# Shaping a minibinder for a Streptomyces ANTAR domain protein

The target, an ANTAR domain-containing protein from an unclassified Streptomyces, poses a problem of mixed chemistry. Its helices present small and aliphatic side chains alongside acids, amides and backbone groups. A binder has to cover the nonpolar surface without stranding polar groups away from water.

Target sequence: MTTSREQWARTDGTFETAITRLESRNAQLQQAVDSHAVVDQAIGVLIAVYGLEPAAGFEVLREVSQRTNTKLHAIAATLIGWALGDPLPAQVRQELESAAQVRARCQDVQDQNVSSGQRPRS

Starting binder, 66 residues in three helices: SEEIEEIYRKLLEKLEEILRRNPGKRRVVRHVLGGLNILLRRFAKTGDVEGFERAVERMLRVVERS

The predicted pose of the binder on its target:
């Protein structure tokens, strides 16, 4: 009797209900901003994981797509699946890490120029 | 966990306020909301509160500077 019933019970109501409410709130805000595209969602994952600006996130997807010879939206779907717990294919992971690290370094240089708090109003 | 729920709720409230005050940030908020929903499901499964908190901080930093 050591089935996964305990697993189901621990996620049955309290935590799952709270997650569902938060997901509903998120969906209401997504409707306000018209969030439909798989690529937009994948860029959100890249912002969360690497701190990339949206334009840099798109460039990462494009580079990974080119280097793996895979359609852009298929790469985006792969990253979404990875964020949900699926394994990331090794080639995609290698190309993602390379492309994202280059862009993160560029952003660090830009952030250094801004983070001093000396951006006067022009 | 309670911490993940609180972090998520606080972020949603902040994003809603940002949209209300700065409609020009719709695009970056769109990306963040899409990614947030996906990552919430991942981190809720793993219970990695610190990882989720770091992800949210990166998202907020990007939104604020955009």
């Amino acid at each position: 009797m050591t089935t996964s019933r305990e697993q189901w019970a621990r996620t049955d109501g309290t935590f799952e209900t709270a997650i569902t409410r938060l997901e509903s709130r998120n969906a209401q805000l997504q409707q306000a901003v018209d969030s439909h595209a798989v690529v937009d969602q994948a860029i959100g994952v890249l912002i969360a994981v690497y701190g990339l600006e949206p334009a840099a996130g798109f460039e990462v997807l494009r580079e990974v797509s080119q280097r793996t010879n895979t359609k852009l939206h298929a790469i985006a779907a792969t990253l979404i699946g990875w964020a949900l717990g699926d394994p990331l294919p090794a080639q995609v992971r290698q190309e993602l890490e390379s492309a994202a690290q280059v862009r993160a370094r560029c952003q660090d240089v830009q952030d250094q120029n801004v983070s001093s708090g000396q951006r006067p109003r022009s | 966990s309670e911490e993940i729920e609180e972090i998520y709720r606080k972020l949603l409230e902040k994003l809603e306020e940002i949209l209300r005050r700065n409609p020009g940030k719709r695009r970056v908020v769109r990306h963040v909301l899409g990614g947030l929903n996906i990552l919430l499901r991942r981190f809720a499964k793993t219970g990695d509160v610190e990882g989720f908190e770091r992800a949210v901080e990166r998202m907020l930093r990007v939104v604020e500077r955009s």

All structures and outcomes here are computer predictions, not measurements. Every mutation is in the binder, and each mutant is compared with the parent sequence, the best design up to that point.

## 1. E5V

Is E5V bad news for predicted binding?

Result: Yes, predicted binding suffers, and the parent sequence stays. E5, in the binder's first helix, rests against target F15, A18 and L22. With valine, the complex cannot be placed reliably. Valine's poor fit to helices may contribute, but there are no trustworthy new contacts to judge by.

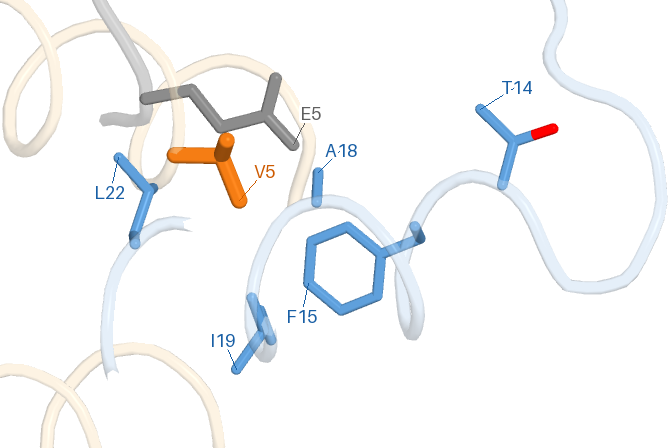
E5V near target F15, A18 and L22, with the old side chain gray, the new one orange and target residues blue. In every panel, a dashed line is a polar contact in that particular model; the text goes by what most predictions agree on, which may be fewer bonds.

## 2. K45R

Is the K45R mutant predicted to strengthen or weaken binding?

Result: Neither; predicted binding stays about the same, and K45 remains. This second-helix lysine only grazes target L84, and arginine finds no lasting partner. Exchanging positive charges at the rim seems to matter little.

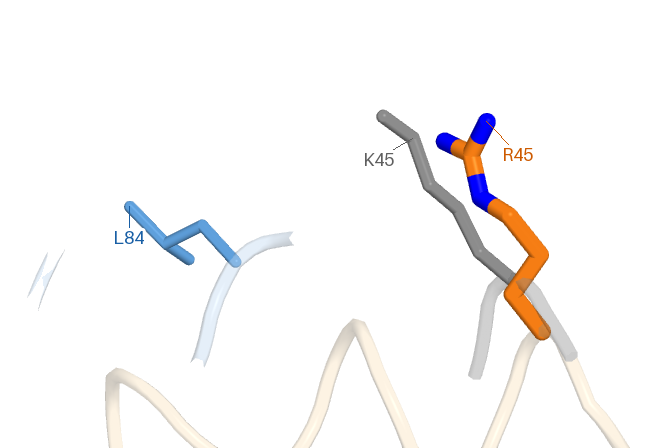
K45R beside target L84.

## 3. H31M and L39W

Is predicted binding lower or higher after H31M and L39W?

Result: Neither; it is essentially the same, and both are dropped. In the second helix, methionine keeps H31's contacts with target D40, I43 and P54 but loses its hydrogen bond to the D40 backbone. Tryptophan extends L39's reach from target A48 to V45, V49 and A83, while binder K45 gains a hydrogen bond to the target L84 backbone. Gains and losses may cancel.

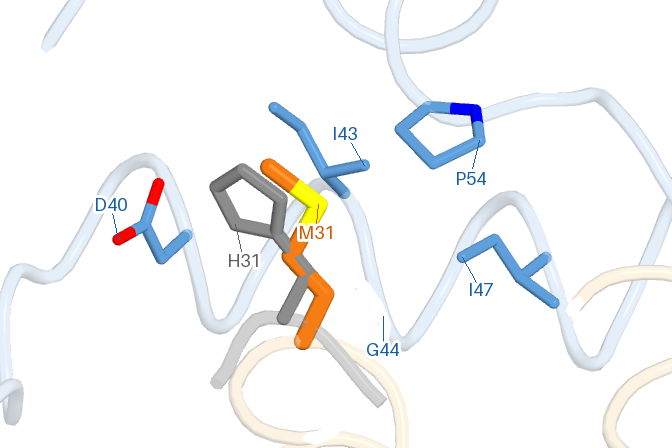
H31M among target D40, I43 and P54.

## 4. I38V

I38V: keep or toss, going by predicted binding?

Result: Either; predicted binding is unaffected, so I38 stays. This second-helix residue meets target Q41, V45, I80, A83 and L84. The shorter valine loses Q41, and binder L39 slips off target A48. Valine still covers the nonpolar cluster, which may be enough.

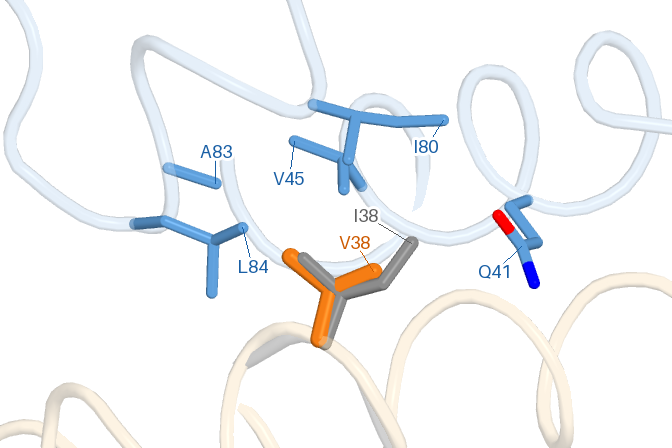
I38V against target Q41, V45, I80 and L84.

## 5. R27T

Does R27T strengthen predicted binding?

Result: No, it stays about the same, and the parent sequence is unchanged. Neither arginine nor threonine at this second-helix position holds a contact with the target, so there is probably little to gain or lose.

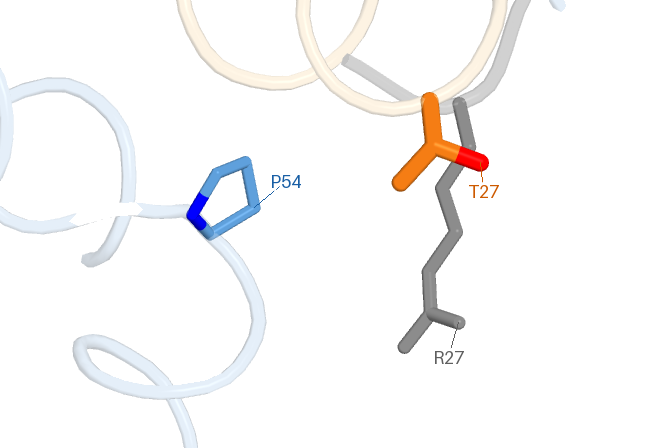
R27T with target P54 nearby.

## 6. R65K

Does R65K spell trouble for predicted binding?

Result: No, it is neutral news, and R65 remains. At the end of the third helix, arginine forms salt bridges with target E53 and D111. Lysine lies less closely against E53 but keeps both bridges, suggesting that either positive group serves these acids.

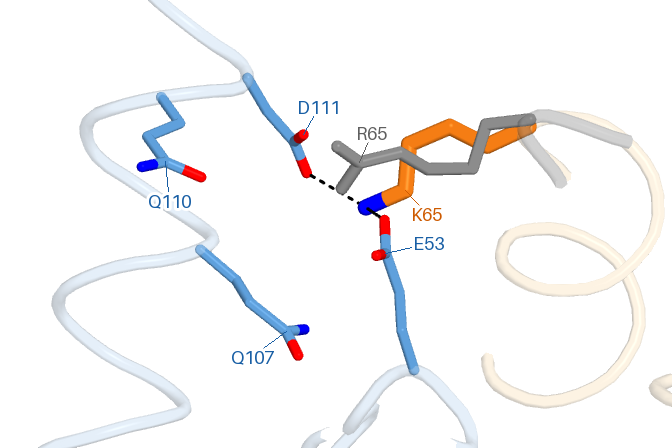
R65K near target E53 and D111.

## 7. H31Y

Is the H31Y mutant predicted to strengthen or weaken binding?

Result: It is predicted to strengthen it, and becomes the parent sequence. Tyrosine gives up histidine's hydrogen bond to the target D40 backbone but still lies against D40, I43 and P54. Binder R65 also settles against target D111. A broad ring may cover this patch better than histidine or flexible methionine, though methionine was tried only alongside L39W.

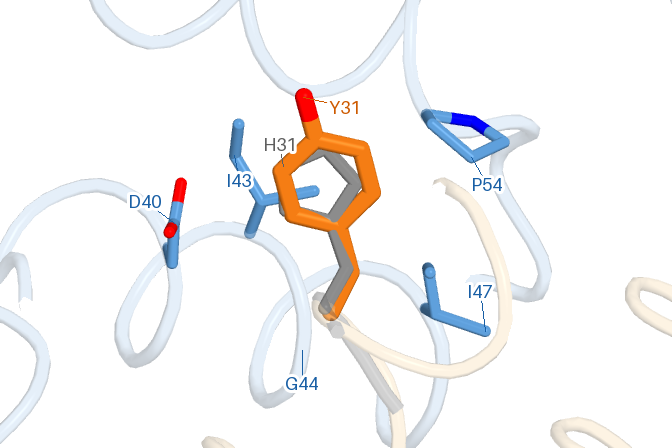
H31Y among target D40, I43 and P54.

## 8. M59E

Is predicted binding lower or higher after M59E?

Result: Lower, so M59 stays. This third-helix methionine lies on target I47 and A48, and the glutamate mutant yields no dependable arrangement of the complex. A likely reason is the cost of pressing a charge against nonpolar side chains that cannot replace its water.

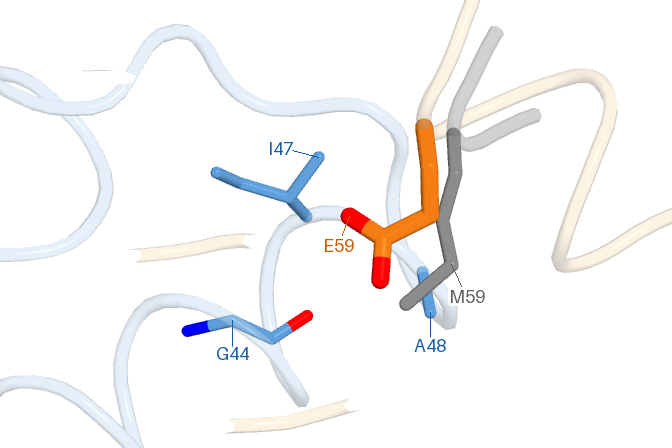
M59E facing target I47 and A48.

## 9. M59T

M59T: keep or toss, as far as predictions go?

Result: Either; predicted binding is unaffected, and methionine remains. Threonine only brushes target I47 and A48, while binder I38 loses target V45 and binder L39 loses target A48. The position seems to tolerate a small, uncharged residue and looser packing better than an acid.

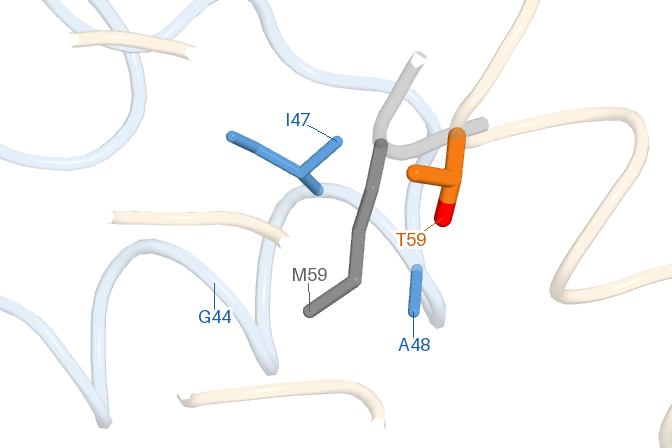
M59T facing target I47 and A48.

## 10. E16H

Does E16H strengthen predicted binding?

Result: No, it stays about the same, and E16 is retained. In the parent sequence, this first-helix glutamate leans on target L29, whereas histidine makes no persistent contact. That touch apparently contributes little.

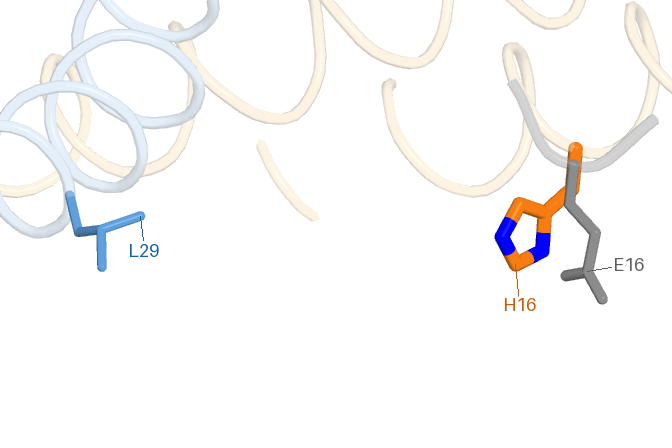
E16H near target L29.

## 11. N37E

Is N37E bad news for predicted binding?

Result: No, good news: predicted binding rises, and E37 joins the parent sequence. N37, in the second helix, only skims target E23 and N26. Glutamate instead forms hydrogen bonds with target Q30 and Q41. Its extra length probably brings the carboxylate within reach of their amide hydrogens.

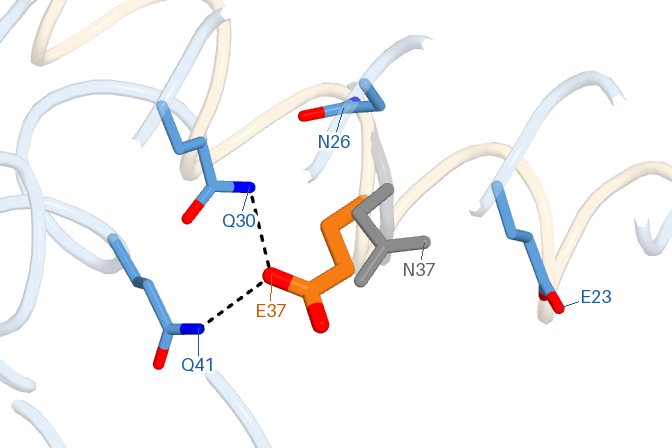
N37E among target E23, N26, Q30 and Q41.

## 12. A55L

Is the A55L mutant predicted to strengthen or weaken binding?

Result: It is predicted to strengthen it, and L55 is carried forward. Alanine in the third helix hardly reaches target A48, but leucine sits firmly against it. The larger nonpolar side chain plausibly fills a gap left between the alanines.

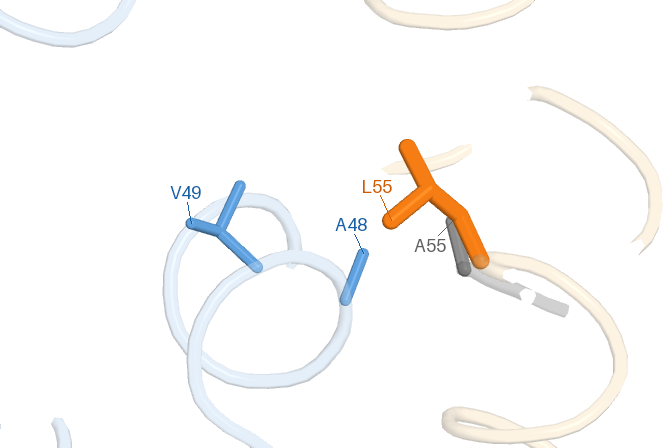
A55L beside target A48 and V49.

## 13. R26A and I38V

Is predicted binding lower or higher after R26A and I38V?

Result: Much lower, and neither is kept. R26, early in the second helix, rests on target V33, and alanine loses that contact. Valine preserves I38's contacts with target Q41, V45, I80 and L84. Since I38V alone is neutral in an earlier parent sequence, suspicion falls on R26A, although the combination could be responsible.

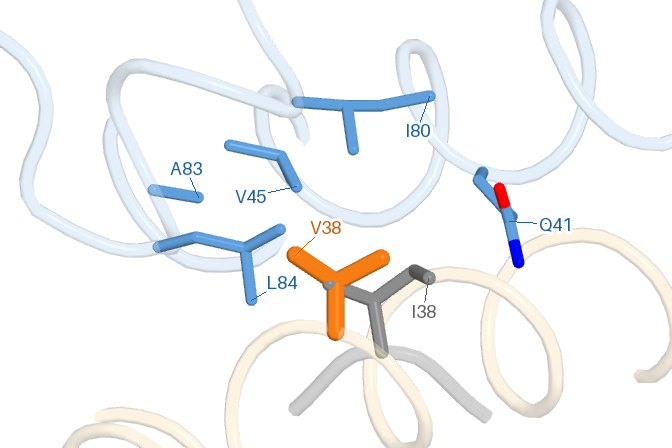
I38V against target Q41, V45, I80 and L84.

## 14. R58L

R58L: keep or toss, judging by predicted binding?

Result: Toss; predicted binding worsens. From the third helix, R58 donates hydrogen bonds to the backbone of target A48 and V49, where a target helix ends. Leucine touches target A48 and G51 but cannot make those bonds. Binder R42 also loses its bond to the target W82 backbone, and binder V62 leaves target G51. The exposed carbonyls appear to favor a donor over nonpolar cover.

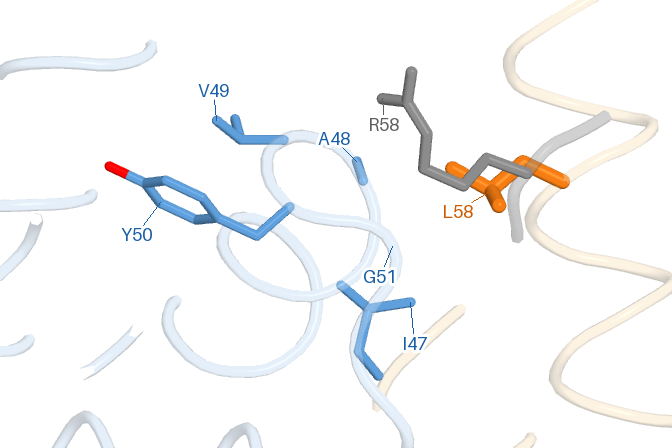
R58L near target A48, V49 and G51.

## 15. S1N and E37A

Do S1N and E37A together strengthen predicted binding?

Result: No, it gets weaker, and the parent sequence stands. At the binder's tip, serine and asparagine alike just graze target F15. Alanine removes E37's hydrogen bonds to target Q30 and Q41, leaving faint contact with N26 and Q30. That loss is the likelier cause and agrees with N37E, though these mutations are not separated.

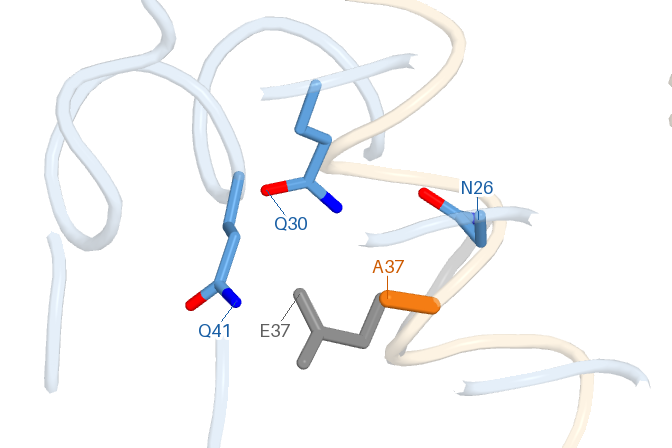
E37A near target N26, Q30 and Q41.

## 16. R26V and M59L

Are R26V and M59L bad news for predicted binding?

Result: Yes, predicted binding suffers, and both are discarded. Valine loses R26's contact with target V33. Leucine keeps M59's contact with target A48 and adds I47. Elsewhere, binder R58 gains contact with target A48, and binder R42 loses its bond to the target W82 backbone. Both mutants lacking R26 fare worse, which hints that it matters, but each carries another mutation.

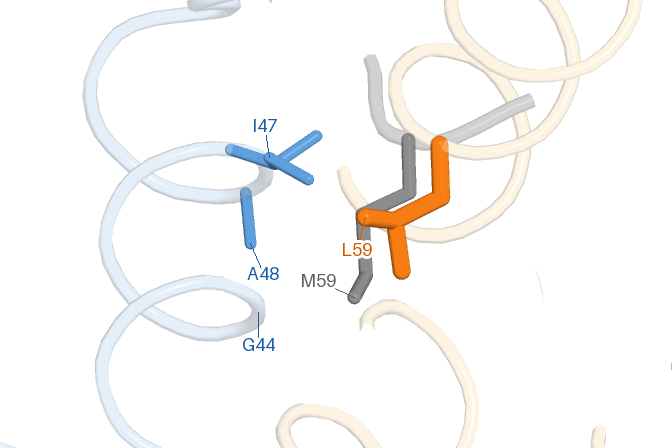
M59L facing target I47 and A48.

## 17. E5R and G34A

Is the mutant with E5R and G34A predicted to strengthen or weaken binding?

Result: It is predicted to strengthen it greatly, and both are kept. Arginine gives up E5's contacts with target A18 and L22 and gains none that last. In the second helix, G34 scarcely meets target Q30 and Q41, whereas alanine nestles against D40 and Q41. Binder V62 also gains target E53. The added methyl may fill a gap and steady the helix, and arginine suits a helix better than the valine tried there, but neither mutation can be credited alone.

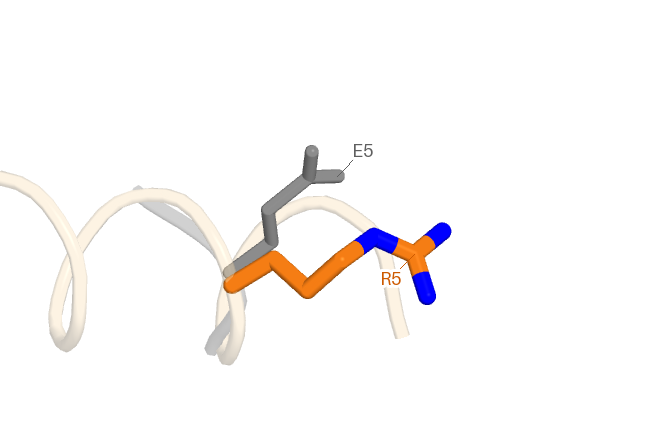
E5R, with the old binder laid onto the new pose and no target residue close enough to draw.

## What does this target want from a binder?

The best design carries E5R, H31Y, G34A, N37E and A55L. It is predicted to bind far better than the starting binder, through a confidently modelled interface.

Final sequence: SEEIREIYRKLLEKLEEILRRNPGKRRVVRYVLAGLEILLRRFAKTGDVEGFERLVERMLRVVERS

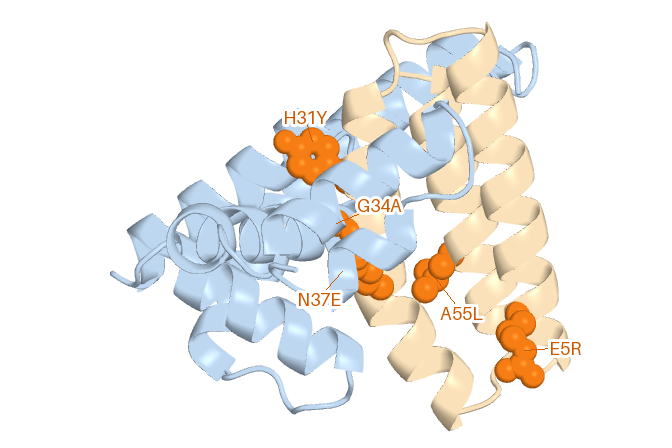
The final complex, with the target pale blue, the binder pale orange and side chains that differ from the start as orange spheres.

The predictions favor an interface carried by the binder's second and third helices. In the middle, they favor nonpolar cover: an aromatic ring at binder 31 over target D40, I43 and P54, a branched aliphatic residue at 38 against target V45, I80 and L84, and leucine at 55 with an uncharged residue at 59 over target A48. Binder V28, V32 and V62 extend this cover across target P54, I47 and the G51 to E53 loop. Alanine at binder 34 fits against target D40 and Q41, though its benefit is seen only together with E5R.

Around the edge, they favor matched polar partners: glutamate at binder 37 for target Q41, arginines at 42 and 58 for the target backbone at W82/A83 and A48/V49, and arginine or lysine at 65 for target E53 and D111.

They argue against an acid at binder 59, trading the donor at 58 for leucine, and valine at 5. More tentatively, they discourage shortening binder E37 or replacing R26, even though R26 is not among the final design's contacts.